A phenylalanine on a strand of the target, a SWIM-type domain-containing protein from the Asgard group, lay at the heart of the binding site, with nonpolar neighbours and basic residues around it. All structures here were generated by modelling, and the effects on binding were predicted from them rather than measured.

Target sequence: MSLPSKEVKMLEKEELTQSDIEYFRSKYGKRFVRALRAVEEGRVLEFLFRPSETTKWIVQGKRRAYLVIPGVFCTCRSFYHSVVMEREVQMCYHLLAQAIAEARNQQKRVESTDAERRDMSAELRRTD

Starting minibinder, 63 residues: MLSPREKYHLAIRFLEELGVTPREMRRLLRRYGPDFAEHVVERAKTEEEIRRFVERFIREHLQ

Predicted complex (target, then binder):
């Protein structure tokens, strides 16, 4: 996971204080607000596919689902534009949402099959 | 020891050092981004392995 240990420890607390929220808003800006909303709305999903036991992280957006490789990669346009090409930010909000959800154990866990994973593969791997 | 994130950013840096233009980078990442990232994170362990993978990736997809 790519968030600093300090931030992970803050997120692991039972409740985030106003001071914690101010810290994250200062560092991550509107991406933190959007990410926290995604978590609260149950849009961060951790799929486990059987029998392979492959795990995939998905963040649901309004128009599509985005594949997230924790701390590394997201299929969203902001990742390509702002993180990779322009290097303006370190994370898109989908990556941040996945990290928040995992640290707080707020992701929805979905069990599925490898057959369904293969059917979903094209959509999960599309990038904007 | 390189983290998954450090490996990915190093791989991107190697693409740039080896002459991949911004336009080519966008096309690569749109078409092959997930496969590229998964290989870098899961298969490559050292800087040398990352560089060799990136060189092969360029040859296979940009030449």

That phenylalanine, target F73, met helices 1 and 2 of the binder. Every mutation was in the binder, and each variant was built on and compared with the current lead, initially the starting design.

The first variant combined M25I, L29V and R30A in helix 2. M25 had rested against target M85 and L29 against Y80 and V84, while R30 only grazed the target. It ranked lower and could not be placed reliably. The shorter side chains may have fallen short of the target helix.

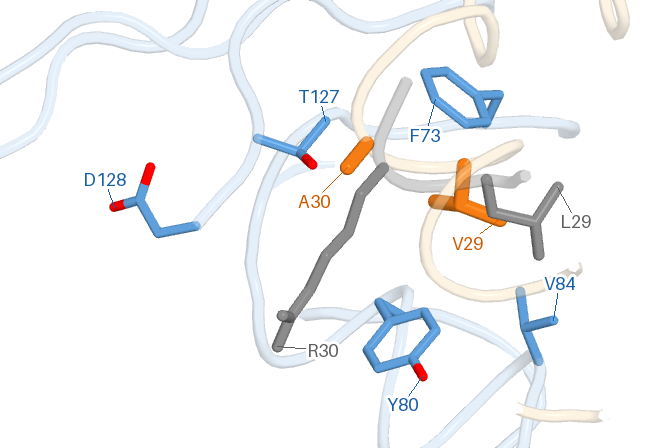
L29V and R30A near target F73, Y80, V84 and D128, with old side chains gray, new ones orange and target residues blue. In every panel, a dashed line is a polar contact in that particular model; only those that persist from model to model count as bonds in the text.

R5K altered a helix 1 residue hydrogen-bonded to target Q90, and P34N a helix 2 proline lying against target L67, F73 and R125. The modelled interaction became much weaker. No dependable binding mode emerged, possibly because a polar amide suited the proline's largely nonpolar surroundings poorly.

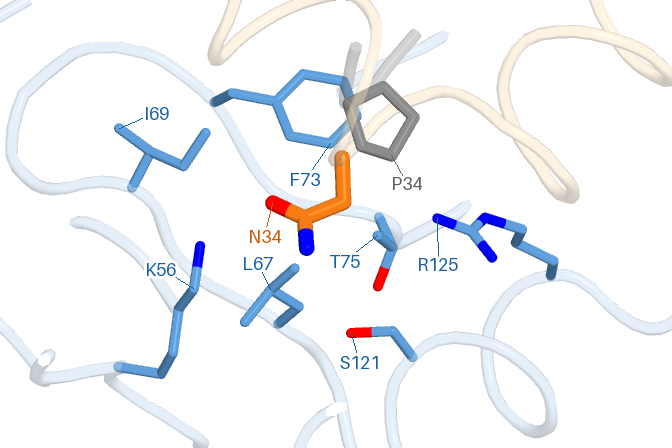
P34N beside target L67, F73, T75 and R125.

In helix 1, R5S replaced the partner of target Q90, and Y8K the ring touching target V72, F73 and F79. The pair was predicted to be strongly deleterious. The binder's position was uncertain, but a charge in that hydrophobic cluster was a plausible cause.

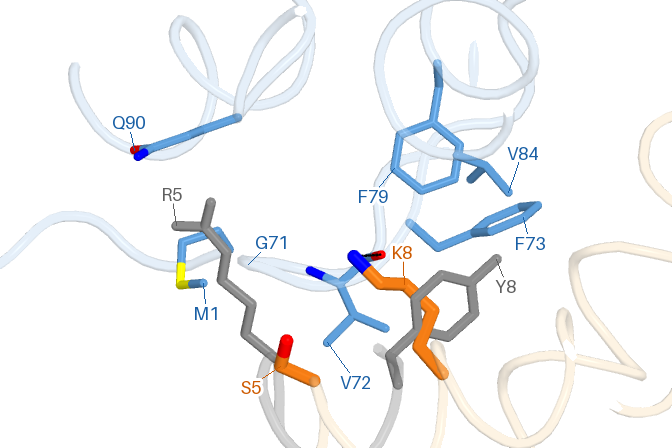
Y8K and R5S with target V72, F73, F79 and Q90.

R5E reversed the charge next to target Q90, while A37V enlarged a helix 2 residue seated on target F73. This variant ranked lower, without a trustworthy complex. Valine may have crowded F73, although the charge reversal could also have mattered.

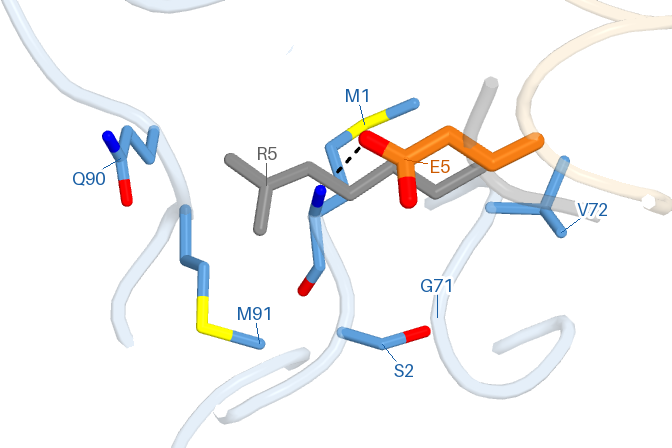
R5E near target M1, G71 and Q90.

R5N again changed the residue bonded to target Q90, and R13K a helix 1 residue with no lasting target contact. The modelled interaction got stronger, and both mutations entered the current lead. N5 touched target M1 and hydrogen-bonded to the backbone of G71. A short amide suits such a bond and probably explained the gain, though it was not tested alone.

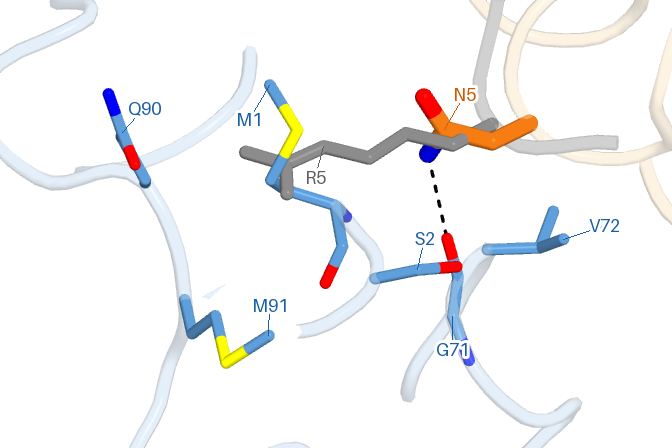
R5N among target M1, G71, V72 and Q90.

Y8F, R30F and P34I came next. In the current lead, Y8 contacted target V72, F73 and F79, R30 leaned on Y80, and P34 on F73 and R125. The variant ranked higher, and all three were carried forward. F8 kept the tyrosine's partners, F30 lay against target R77, Y80 and D128, and I34 against T75 and R125. Binder P22 gained contact with target M85 and a backbone hydrogen bond to Y80, while binder R26 approached the like-charged target R77. Broader nonpolar coverage may have helped, but no single mutation could be credited.

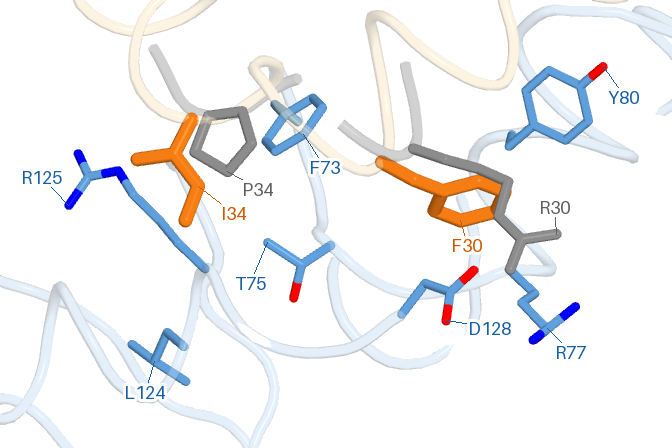
P34I and R30F with target T75, R77, Y80, R125 and D128.

F8V removed the ring facing target V72, F73 and F79, and V41I enlarged a helix 2 neighbour of V72. Together they were predicted to be highly deleterious, and the complex was poorly defined. Valine was probably too small to stand in for the ring, and isoleucine may have added crowding.

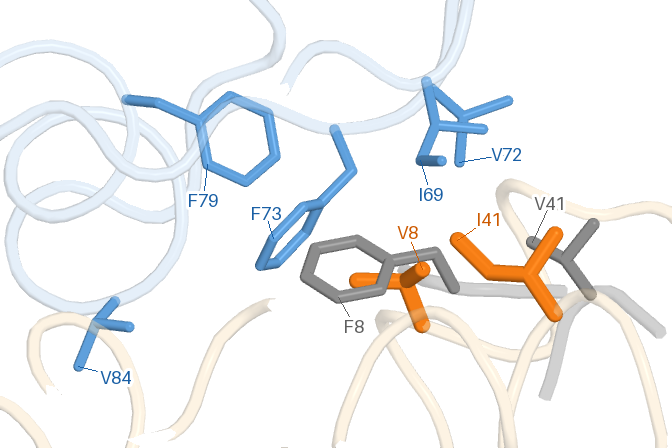
F8V and V41I beside target I69, V72, F73 and F79.

R26E changed a helix 2 arginine that lay on target Y80 near R77, and I34G deleted the side chain touching target T75 and R125. The variant ranked far lower. E26 formed a salt bridge with R77 and still met Y80, but G34 only brushed the target. Lost packing and glycine's flexibility within a helix likely outweighed the new ion pair.

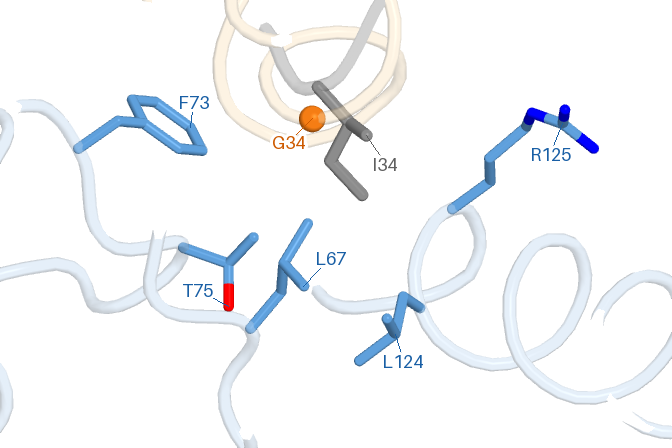
I34G near target L67, F73, T75 and R125.

E16F replaced the helix 1 glutamate salt-bridged to target R87, and L29E the leucine on target V84. The modelled interaction weakened sharply, with no reliable placement. Burying a carboxylate against nonpolar surface was a likely cost, perhaps compounded by the missing salt bridge.

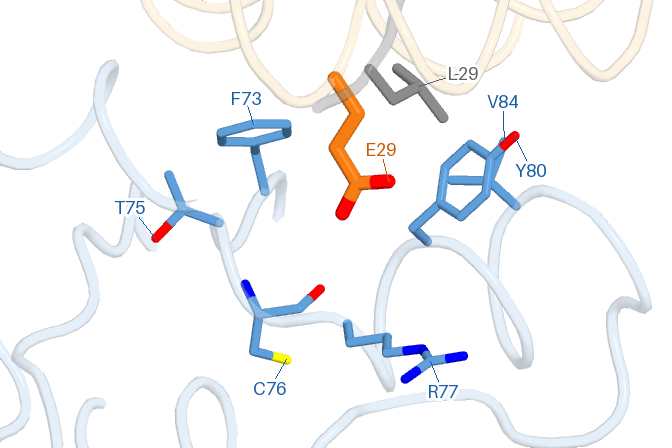
L29E among target F73, R77, Y80 and V84.

V41A trimmed the valine contacting target V72, and K45M changed a loop residue without a steady target partner. The pair was predicted to be beneficial and joined the current lead. A41 only skimmed target I69 and V72, M45 made no persistent contact, and binder E38 now settled against I69. The smaller residue may have let helix 2 seat better, although the contacts did not clearly explain the gain.

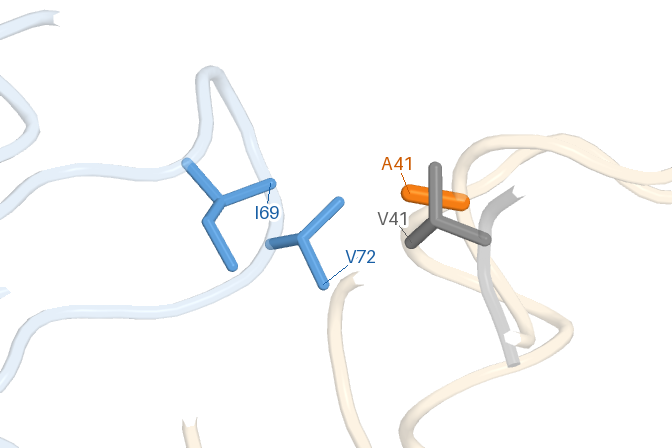
V41A beside target I69 and V72.

F8L put an aliphatic side chain where the ring had met target V72, F73 and F79, and R31Q altered a helix 2 residue in slight contact with target D128. This variant ranked much lower and gave no convincing complex. Since R31 was peripheral, the result suggested that position 8 needed a ring's size or flat shape as well as hydrophobicity.

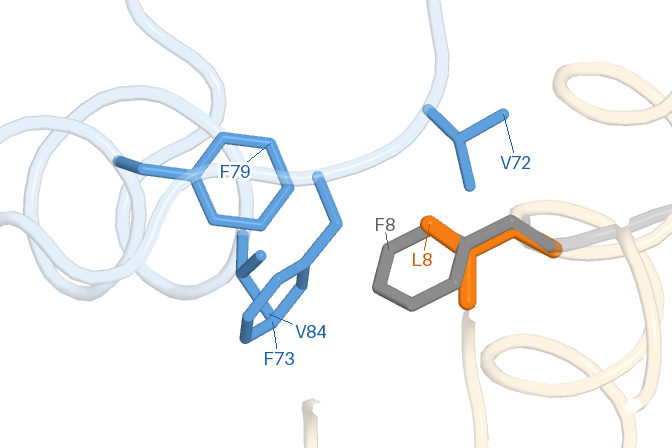
F8L with target V72, F73, F79 and V84.

E16R, L29F and E38A were combined. E16 had paired with target R87, L29 had touched Y80 and V84, and E38 in helix 2 had paired with K56 while resting on I69. The net effect was predicted to be neutral, and the current lead was retained. F29 reached target F73, T75, F79 and Y80. R16 hydrogen-bonded to the backbone of target V84 but sat near the positive R87, A38 scarcely reached I69, and binder P22 left target M85. The ring's wider contact may have offset the lost salt bridges.

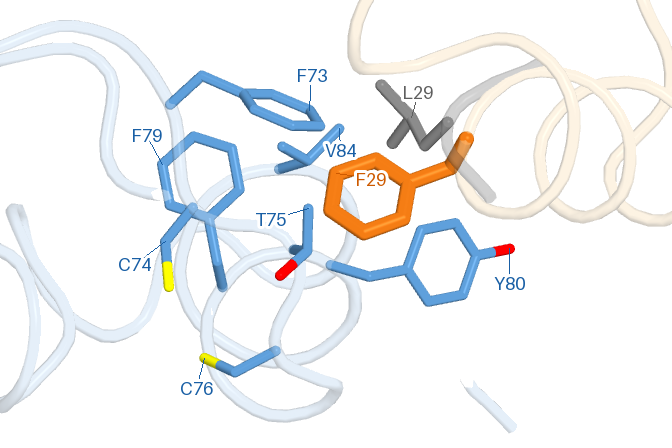
L29F among target F73, T75, F79 and Y80.

G33W and A37Y introduced large rings into helix 2, where G33 had grazed target F73 and A37 had sat against it. The modelled interaction was far weaker. No arrangement was dependable, probably because the helix passed too close to F73 to accommodate such bulk.

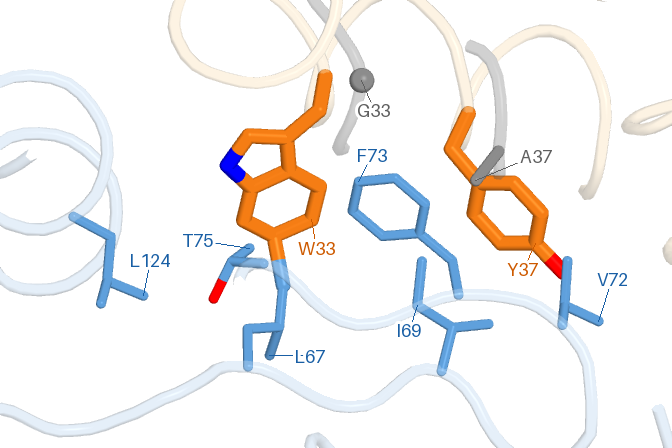
G33W and A37Y near target L67, I69, V72 and F73.

R26K, L29V and D35T all fell in helix 2, where R26 lay on target Y80 near R77, L29 touched Y80 and V84, and D35 formed a salt bridge with R125. The variant ranked lower. K26 kept Y80 and V29 met F73, Y80 and V84, but T35 had no stable partner. Binder H9 gained hydrogen bonds to target Q90, whereas binder I12, P22 and E38 lost nonpolar contacts. The broken salt bridge and a shifted fit could both have contributed.

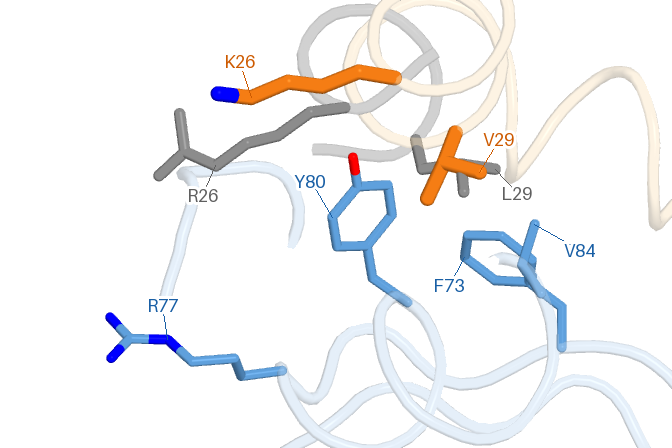
L29V and R26K beside target F73, R77, Y80 and V84.

R31Y changed the arginine brushing target D128, and E38F the glutamate engaging target K56 and I69. These mutations were predicted to be deleterious. Y31 only grazed target R125 and T127, and F38 kept I69 but lost K56. The rings apparently offered little in exchange for the salt bridge.

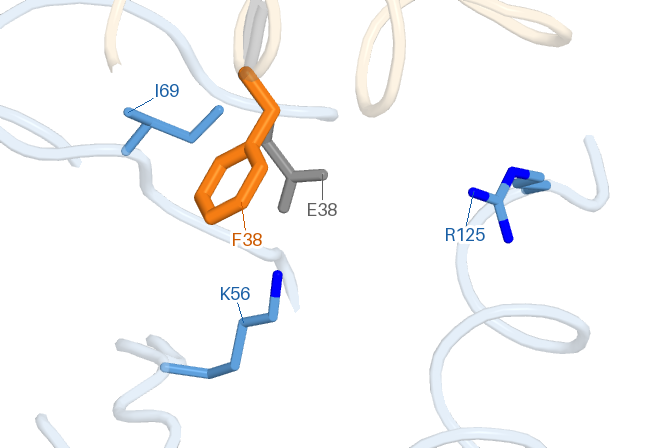
E38F with target K56, I69 and R125.

E16A removed the charge paired with target R87, while F30Y added a hydroxyl to the ring on target R77, Y80 and D128. The modelled interaction got weaker. A16 had no regular contact, Y30 retained only Y80, and binder M25 parted from target M85. Either the lost ion pair or the reduced packing might have been responsible.

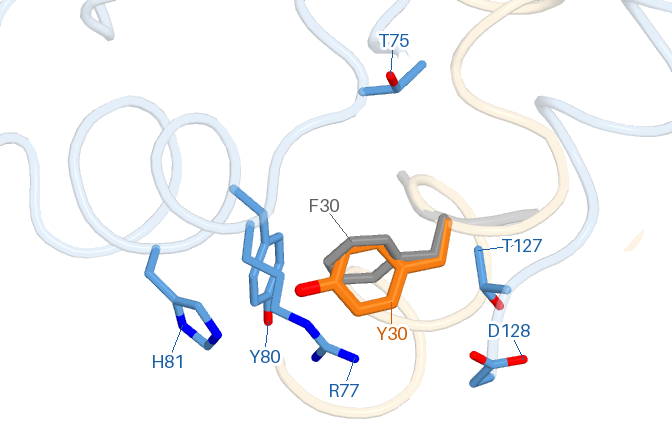
F30Y near target R77, Y80 and D128.

S3H, I12M and R31K affected a loop serine without steady target contact, a helix 1 isoleucine on target V84, and the arginine near target D128. The result ranked far below the current lead. M12 still touched V84, H3 and K31 held no lasting contacts, and binder N5 lost its hydrogen bond to target G71. These modest changes did not readily explain so large a drop.

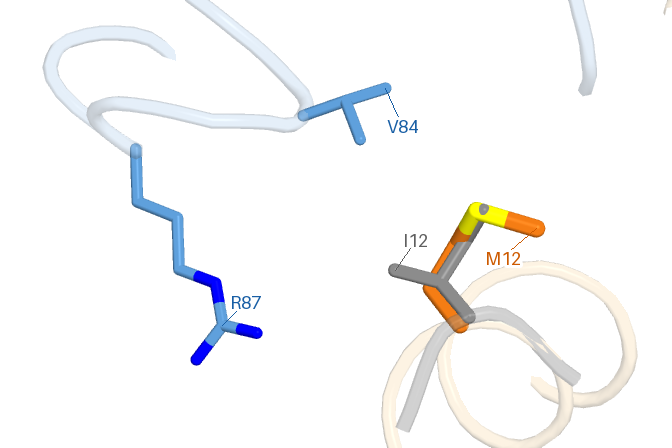
I12M beside target V84 and R87.

N5D, E16A and E38W replaced the residues bonded to the target's G71 backbone, R87 and K56, respectively. The combination was predicted to be severely deleterious. D5 switched to target M1, hydrogen-bonding to its backbone, A16 had no steady partner, and W38 kept only the contact with target I69. Giving up these polar anchors together, with little compensation, was the likely reason.

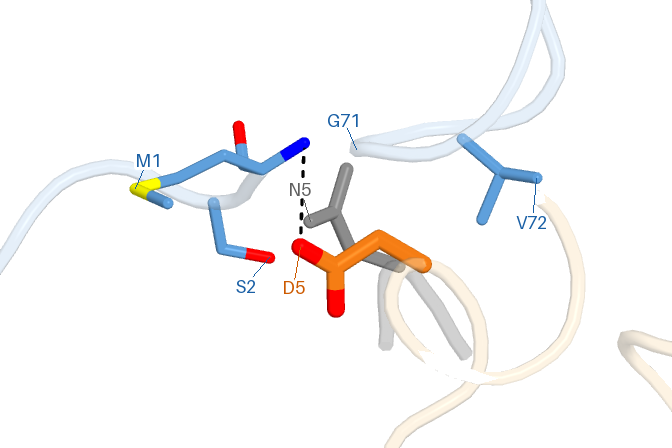
N5D among target M1, S2, G71 and V72.

F8E, H9D and D35A changed the ring on target V72, F73 and F79, an adjacent histidine grazing target V83, and the partner of target R125. The modelled interaction became much weaker, and the binder could not be positioned with confidence. As with lysine earlier, a charge at position 8 probably clashed with the hydrophobic cluster, though the other mutations may have shared the cost.

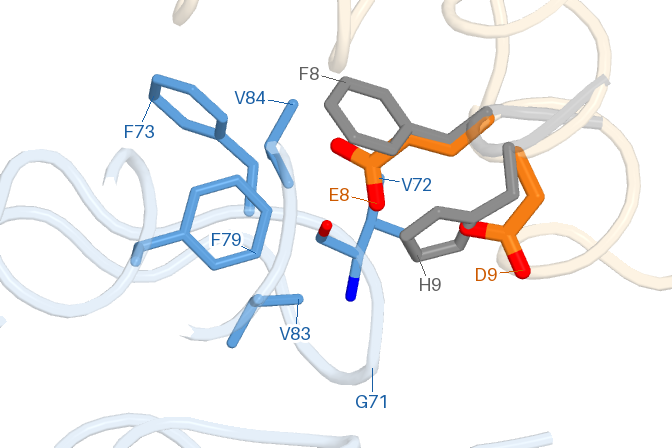
F8E and H9D, laid onto the earlier design's pose, near target V72, F73, F79 and V83.

The best design overall was the variant that introduced V41A and K45M, which also carried R5N, Y8F, R13K, R30F and P34I. It ranked far higher than the starting design, and its interface was predicted with confidence.

Final sequence: MLSPNEKFHLAIKFLEELGVTPREMRRLLFRYGIDFAEHVAERAMTEEEIRRFVERFIREHLQ

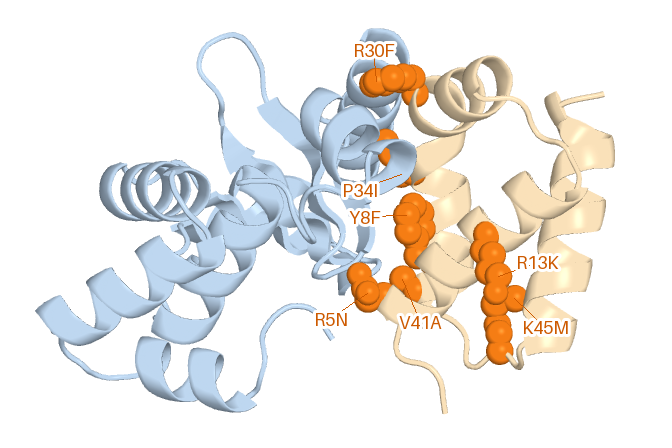
The whole final complex, with the target pale blue, the binder pale orange and side chains that differ from the start as orange spheres.

The predictions favored an aromatic ring at binder position 8, set against target V72, F73 and F79. Every variant with an aliphatic or charged residue there ranked far lower, although each carried other mutations. They also favored substantial nonpolar side chains along the target helix bearing Y80, V84 and M85, supplied by binder I12, P22, M25, L29 and F30, with phenylalanine tolerated at 29 in one combination. Near target L67 and T75, position 34 did best as isoleucine, while small residues at 33, 37 and 41 suited the close approach to target V72 and F73.

Around this core, the predictions favored asparagine at 5 for the target G71 backbone, and acidic residues at 16, 35 and 38 for target R87, R125 and K56, respectively. They argued against a charged or shortened side chain at 29, glycine or asparagine at 34, added bulk at 33 and 37, and surrendering salt bridges without a compensating gain in packing.